Researcher: The site on the transcriptional regulatory protein RstA mixes acidic and basic side chains with histidines and a methionine, spread over helices and loops. A binder has to cover the nonpolar parts without stranding charges away from water. We begin with a 65-residue minibinder.

Target sequence: MLDSKVSNGKTYQCQHNGVHHNDEELLLDKRTHSVVLNYLPNKKSVQLTSIQFKLLQTLTHHQDQVLSKPFLYETVLKREFTEHDRALDMHMSRMRKRLVHEGVPTDRIQTVHRQGYIFKRSDNQQKN

Starting binder: MSKEEIVKKFFKEIKGFPEEEVLSLRSLEEGAASPDDFFEFVKDFGEKYPEYKKFYDILLKIINQ

Predicted complex (target, then binder):
């Protein structure tokens, strides 16, 4: 059996139209730490801080996976998670609020109580 | 006092608090778009997390000097 993972990745979407990424609605630009949002008649670019951008990038890369607070602290904040450190929650709350203000549905980034955070696929992917 | 000086004084005054709380507030400032945004961020977080309310009280004291 050859490398079937490459073959499977090829066959379930004819273009980059959504299974892996499904971020026609959110398109990240690492050069500017911005995200292009496609929830309005026209695309809108939202500038993020470097921390907010890295959080969003990490969450969207792991779409539909719960990312633990220890993982996010190590990956984004570059320090160990401790129970009373609220930095991650503060940045997440701020980023979500900004994205929701600009039209991102409130359920795209969810808190999983006592575990961490998840970036959920859009309703368009779910409905078919 | 300029808003930038207020922020500097704020961090000077909170140096004696637990390191994880100070680091949280430093991360807050790093994620703020402006001093006014930082002030609102501190306010919002003090409302959400009671252990952080004391920092908004300190901030208000400095603002009102």
């Amino acid at each position: 059996m050859l490398d079937s993972k490459v073959s499977n990745g090829k066959t379930y979407q004819c273009q980059h139209n959504g299974v892996h990424h499904n971020d026609e609605e959110l398109l990240l630009d690492k050069r500017t730490h911005s995200v292009v949002l496609n929830y309005l008649p026209n695309k809108k670019s939202v500038q993020l801080t470097s921390i907010q951008f890295k959080l969003l990038q990490t969450l969207t890369h792991h779409q539909d996976q719960v990312l633990s607070k220890p993982f996010l602290y190590e990956t984004v904040l570059k320090r160990e998670f401790t129970e009373h450190d609220r930095a991650l929650d503060m940045h997440m709350s701020r980023m979500r609020k900004r994205l929701v203000h600009e039209g991102v549905p409130t359920d795209r980034i969810q808190t999983v109580h006592r575990q961490g955070y998840i970036f959920k696929r859009s309703d368009n992917q779910q409905k078919n | 006092m300029s808003k930038e000086e207020i922020v500097k004084k704020f961090f000077k005054e909170i140096k004696g608090f637990p390191e994880e709380e100070v680091l949280s507030l430093r991360s807050l400032e790093e994620g703020a778009a402006s001093p006014d945004d930082f002030f609102e961020f501190v306010k919002d977080f003090g409302e959400k997390y009671p252990e952080y309310k004391k920092f908004y009280d300190i901030l208000l004291k400095i603002i009102n000097q």

Modeller: All structures and binding outcomes here are computed, with no measurements behind them. The starting binder has no reliably predicted position on RstA. Each step is compared with the parent, meaning the best design so far.

Researcher: What is the binding consequence of E30V with D44Y?

Modeller: Reduced binding is predicted. The substitutions replace acids in binder helices 2 and 3 with valine and tyrosine. Neither design docks convincingly, so contacts offer no explanation, and the two effects cannot be separated. The parent stays.

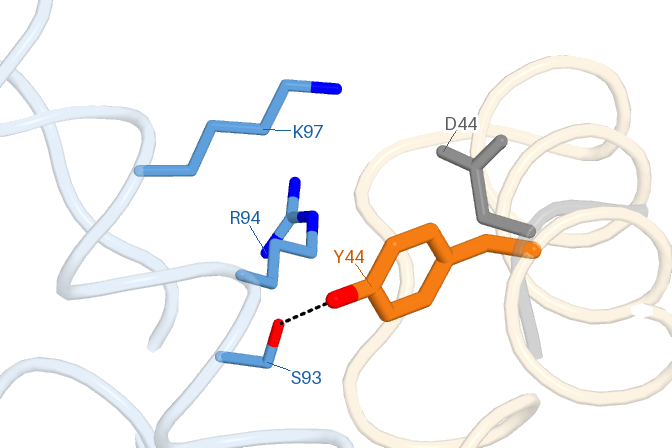
D44Y near target Ser93, Arg94 and Lys97, with the old side chain gray, the new one orange and target residues blue. In every panel, a dashed line is a polar contact in that particular model; the text goes by what most predictions agree on, which may be fewer bonds.

Researcher: Sort S24T with E30F: stronger binder, weaker binder, or no change?

Modeller: A weaker binder, as modelled, so the pair is dropped. Both sit in binder helix 2, where threonine adds a methyl group and phenylalanine replaces a charge with a ring. The placement remains too uncertain to say why this hurts.

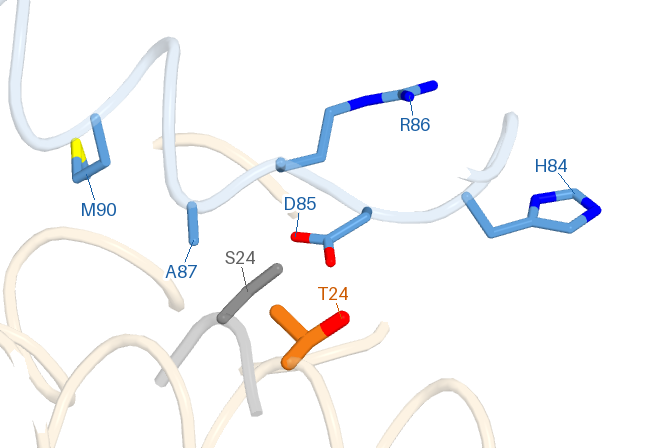
S24T with target His84, Asp85, Arg86, Ala87 and Met90.

Researcher: Is E20K with D37K an improvement or a regression?

Modeller: A predicted regression, and neither is kept. Acids in binder helices 2 and 3 become bases. That might suit the site's arginines poorly, but there is no dependable geometry to support the inference.

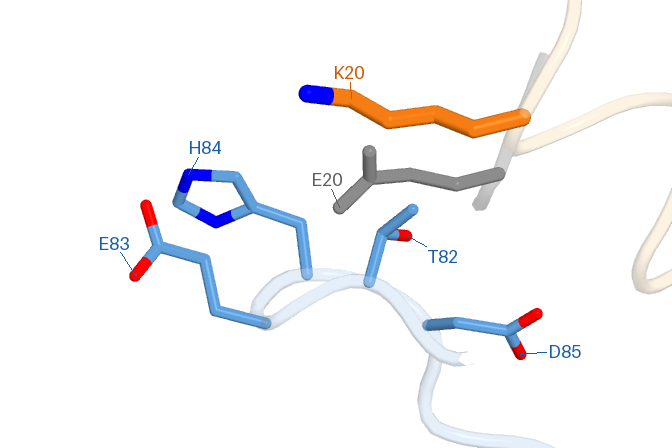
E20K with target Thr82, Glu83, His84 and Asp85.

Researcher: Gain, loss or no change from R26K?

Modeller: Essentially no change is expected. The substitution preserves a positive charge in binder helix 2, and the binding mode is still unresolved. The parent keeps Arg26.

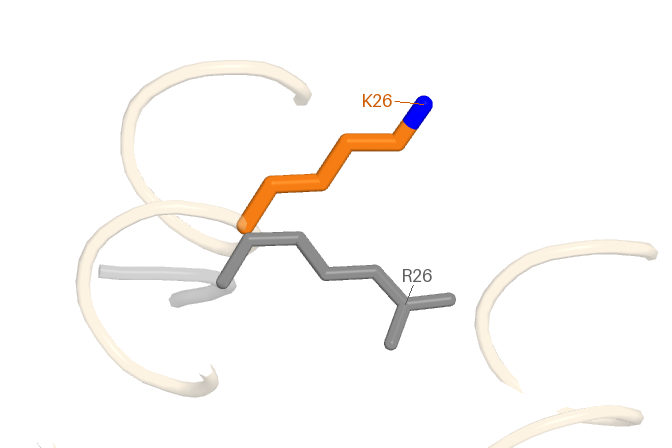
R26K, with no target residue close enough to be drawn.

Researcher: Would D37E outcompete the parent?

Modeller: No, it is predicted to lose, so the binder keeps Asp37. Glutamate carries the same charge one methylene farther from helix 3. Without a trustworthy complex, the cause is unclear.

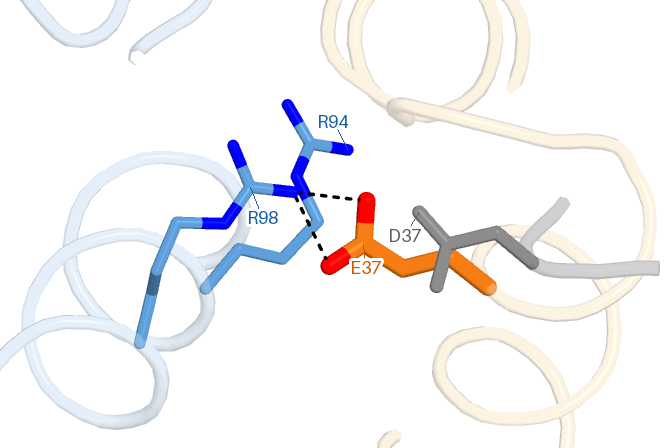
D37E with target Arg94 and Arg98.

Researcher: Would ordering Y49M give me a better binder than I have now?

Modeller: No, a worse one by prediction. A flexible thioether replaces the ring and hydroxyl in the loop after binder helix 3. No reliable contacts show which feature is missed, and Tyr49 stays.

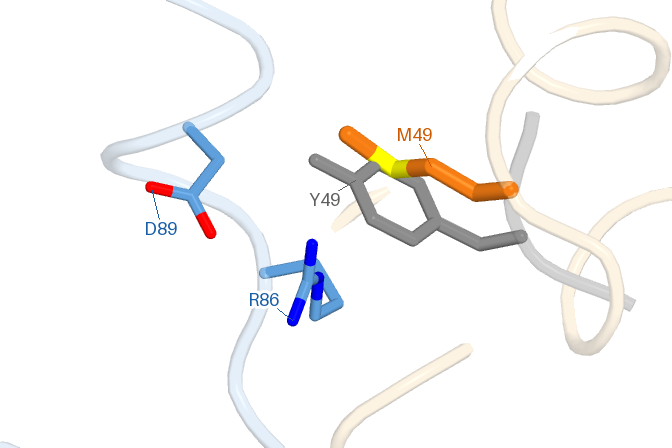
Y49M with target Arg86 and Asp89.

Researcher: Summarise what K48E does to binding.

Modeller: It reduces predicted binding and is discarded. The charge at the end of binder helix 3 flips from positive to negative, but with the docking unsettled I cannot tie the loss to any target residue.

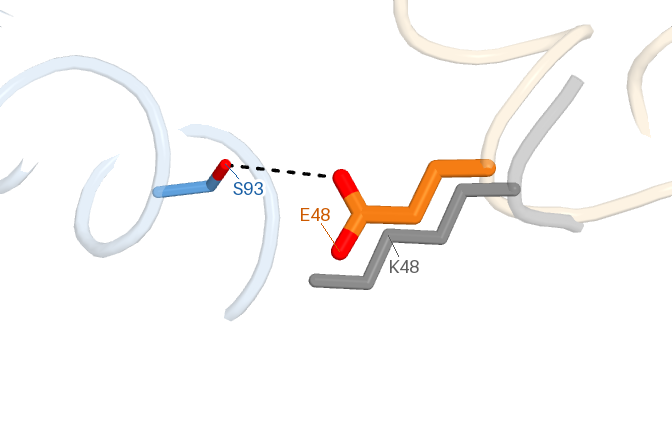
K48E with target Ser93.

Researcher: Which bin does F45I fall into: stronger, weaker or unchanged?

Modeller: A far stronger binder in the predictions, and it becomes the parent. There is now a well-defined complex, in which Ile45 on binder helix 3 rests against target Arg86 and Met90. Methionine and the hydrocarbon stem of arginine both offer nonpolar surface. Isoleucine plausibly fits there where the larger phenylalanine ring does not, although it could also act by changing how the binder's helices pack.

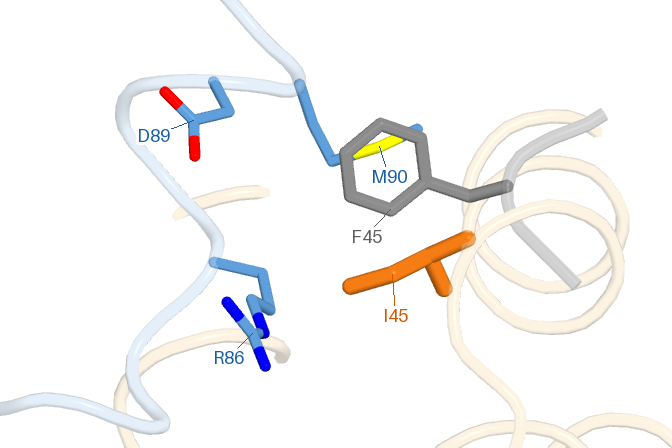
F45I with target Arg86, Asp89 and Met90.

Researcher: Is E20S an improvement or a regression over this new parent?

Modeller: Neither; it is predicted to perform on par. Glu20 in binder helix 2 lies against target Thr82 and His84, hydrogen bonding to the former and to the backbone of the latter. Serine only grazes that loop. Those bonds may gain little over bonds to water, which would explain the tolerance. The parent retains Glu20.

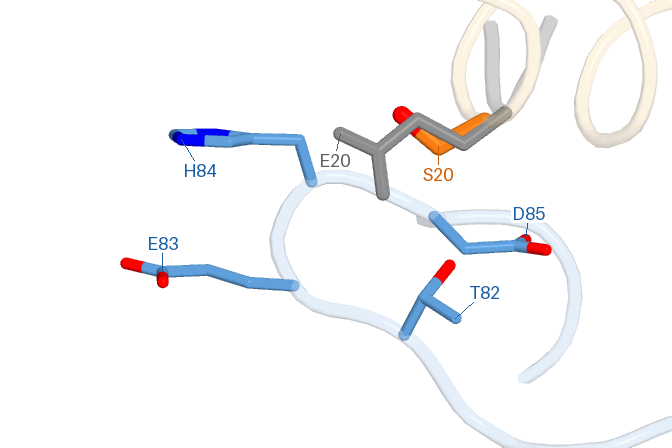
E20S with target Thr82, Glu83, His84 and Asp85.

Researcher: Does E40D bring a gain, a loss or no change?

Modeller: No appreciable computed change, so it is not adopted. Either acid at this position in binder helix 3 makes only glancing contact with target Arg94, which may be why length matters little. A hydrogen bond from binder Ser27 to target His91 also disappears, at no evident cost.

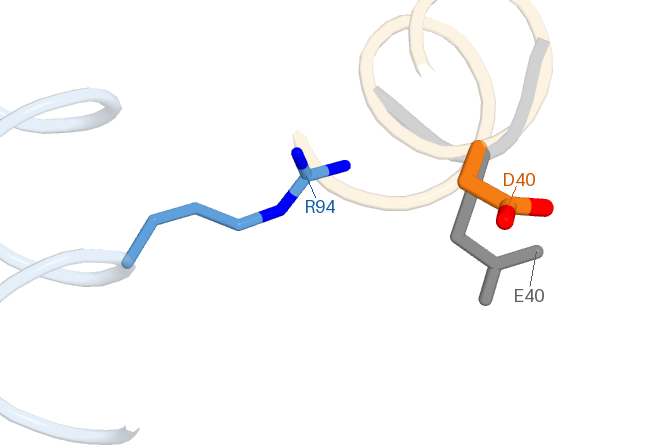
E40D with target Arg94.

Researcher: Would L28F outcompete the parent for RstA?

Modeller: No, it is expected to lose by a wide margin. Leu28 in binder helix 2 nestles against target Met90 and His91, whereas phenylalanine meets His91 and Arg94. Target His91 also loses its hydrogen bond to the backbone of binder Ser27 and its packing with binder Phe41. I infer that the ring is too bulky and displaces its neighbours. Leucine stays.

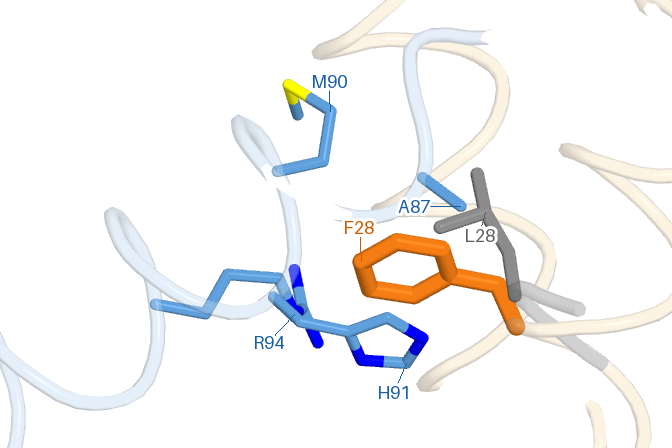
L28F with target Ala87, Met90, His91 and Arg94.

Researcher: Would I get a better binder by ordering D44E with G46A?

Modeller: Yes, a better one is predicted, and both helix 3 substitutions join F45I in the parent. Binder Asp44 only brushes target Met90 and Arg94, while the longer Glu44 forms a salt bridge with Arg94. Binder position 46 has no persistent target contact either way, though alanine generally stabilises a helix relative to glycine. Either substitution or both could be responsible. The gain comes even though binder Leu28 no longer packs against target His91.

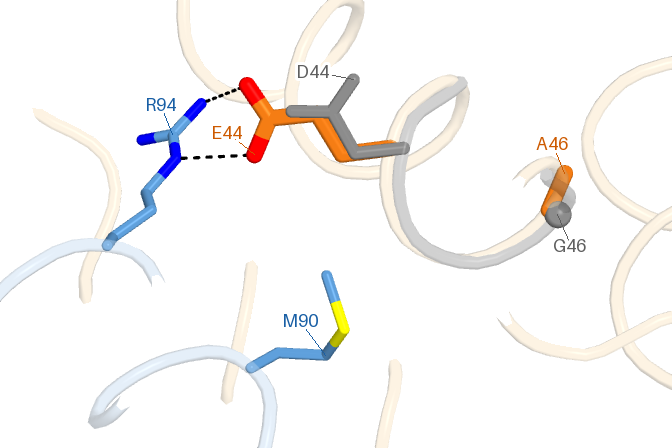
D44E and G46A with target Met90 and Arg94.

Researcher: What does Y49F mean for binding?

Modeller: Binding is about unaltered in the model, so the parent stands. In the binder loop, Tyr49 leans on target Arg86 and Met90 and hydrogen bonds to Asp89. Phenylalanine gives up that bond but touches all three. This suggests that the ring matters more than the hydroxyl, consistent with the loss from Y49M in an earlier parent.

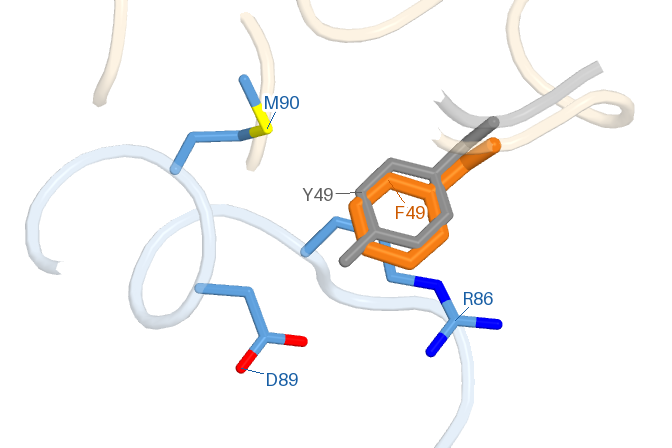
Y49F with target Arg86, Asp89 and Met90.

Researcher: How would you sort K48H with Y52M: stronger, weaker or no change?

Modeller: Weaker, as computed, and both are set aside. Lys48 on binder helix 3 scarcely reaches target Met90 and Ser93, while histidine settles against Met90. Tyr52 on binder helix 4 hydrogen bonds to the backbone of target His84 and lies along Arg86, while methionine holds no lasting contact. Binder Ser24 also shifts, trading its packing with target Asp85 and its bond to the Ala87 backbone for a hydrogen bond to Asp85 and packing with Arg86. Losing the tyrosine is a plausible cause, but no variant isolates it.

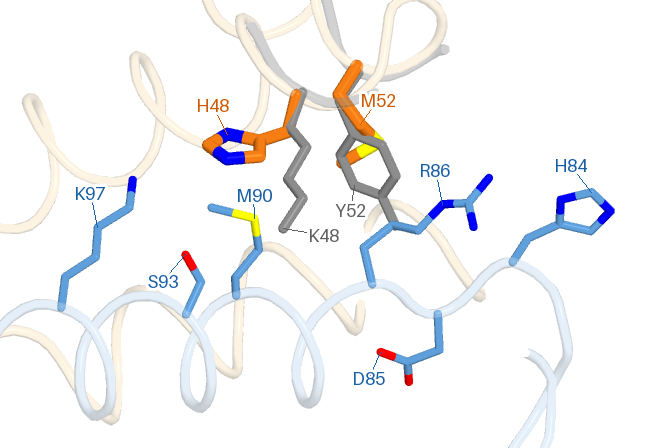
K48H and Y52M with target residues including His84, Arg86, Met90 and Ser93.

Researcher: On the parent that now includes D44E and G46A, is L28F an improvement or a regression?

Modeller: A large predicted regression, so it is rejected again. The binder's leucine contacts target Met90, and the ring instead lies against His91 and Arg94. The backbone of binder Ser27 once more loses its hydrogen bond to target His91, supporting the idea of a poor steric fit.

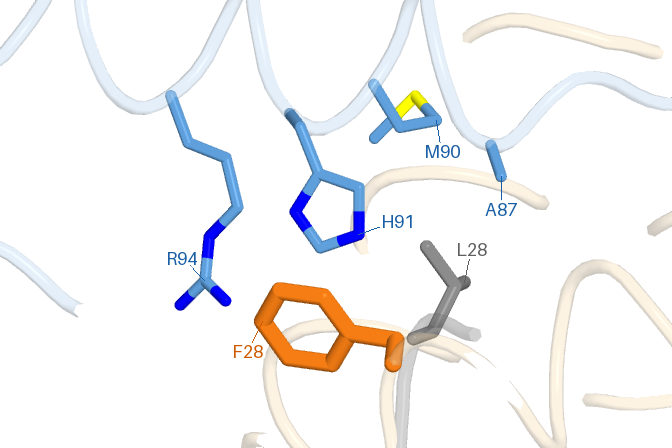
L28F with target Ala87, Met90, His91 and Arg94.

Researcher: Gain, loss or no change when L28F comes with K48Y?

Modeller: A large loss in modelled binding, leaving the parent in place. Binder Phe28 again leaves target Met90 for His91 and Arg94, while binder Tyr48 packs against Met90, which lysine hardly reaches. Binder Ser24 gains packing with target Arg86, and binder Ser27 a hydrogen bond to target Arg79. Binder Glu20 loses its contacts with target Thr82 and its bond to the His84 backbone. L28F is the likely liability, since it does badly alone, and K48Y does not rescue it.

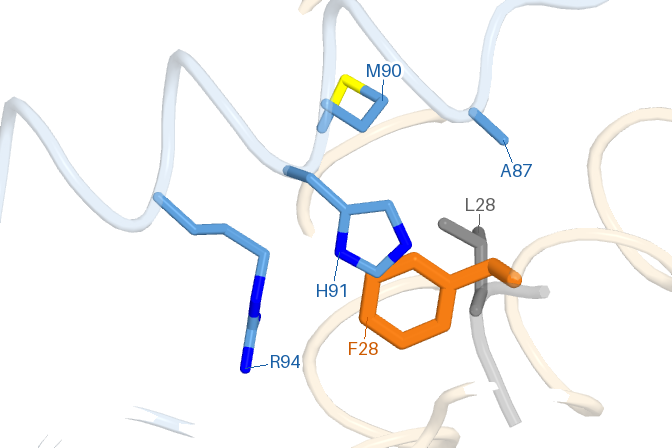
L28F in the variant that also carries K48Y, with target Ala87, Met90, His91 and Arg94.

Researcher: Which design comes out best overall?

Modeller: The one carrying D44E, F45I and G46A. It has a confidently modelled interface and is predicted to bind far better than the starting binder.

Final sequence: MSKEEIVKKFFKEIKGFPEEEVLSLRSLEEGAASPDDFFEFVKEIAEKYPEYKKFYDILLKIINQ

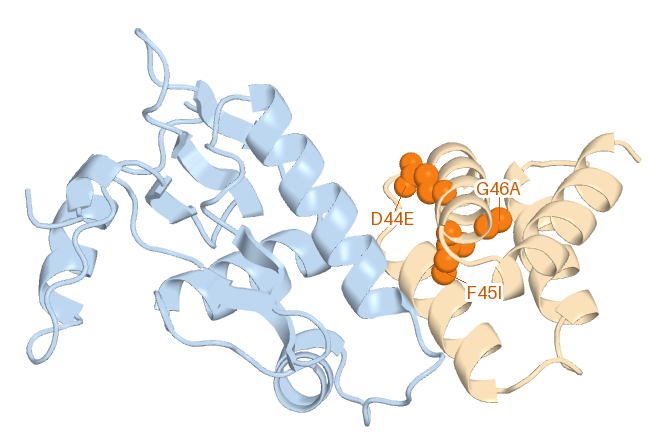
The whole final complex, with the target pale blue, the binder pale orange and the side chains changed by D44E, F45I and G46A as orange spheres.

Researcher: What does this target want from a binder?

Modeller: The predictions favor closely fitted nonpolar packing around target Met90, supplied by binder Leu28, Phe41, Ile45 and Tyr49. Binder positions 28 and 45 do much better with those aliphatic side chains than with phenylalanine, while position 49 appears to want a ring, with or without a hydroxyl.

Around that patch, the favored design pairs acids with arginines: binder Asp37 and Glu44 with target Arg94, and binder Glu51 with target Arg86. The evidence for Glu44 comes only together with Ala46, and Glu51 is never varied. Binder Ser24 and Tyr52 hydrogen bond to the target backbone, and binder Ser27 to target His91. Binder positions 20, 26 and 40 tolerate serine, lysine and aspartate respectively.

Above all, the predictions argue against phenylalanine at binder position 28. They also disfavor lengthening Asp37 or putting methionine at 49, at least in the starting binder. Paired substitutions give more tentative warnings against turning the binder's acids into lysines or removing its Tyr52.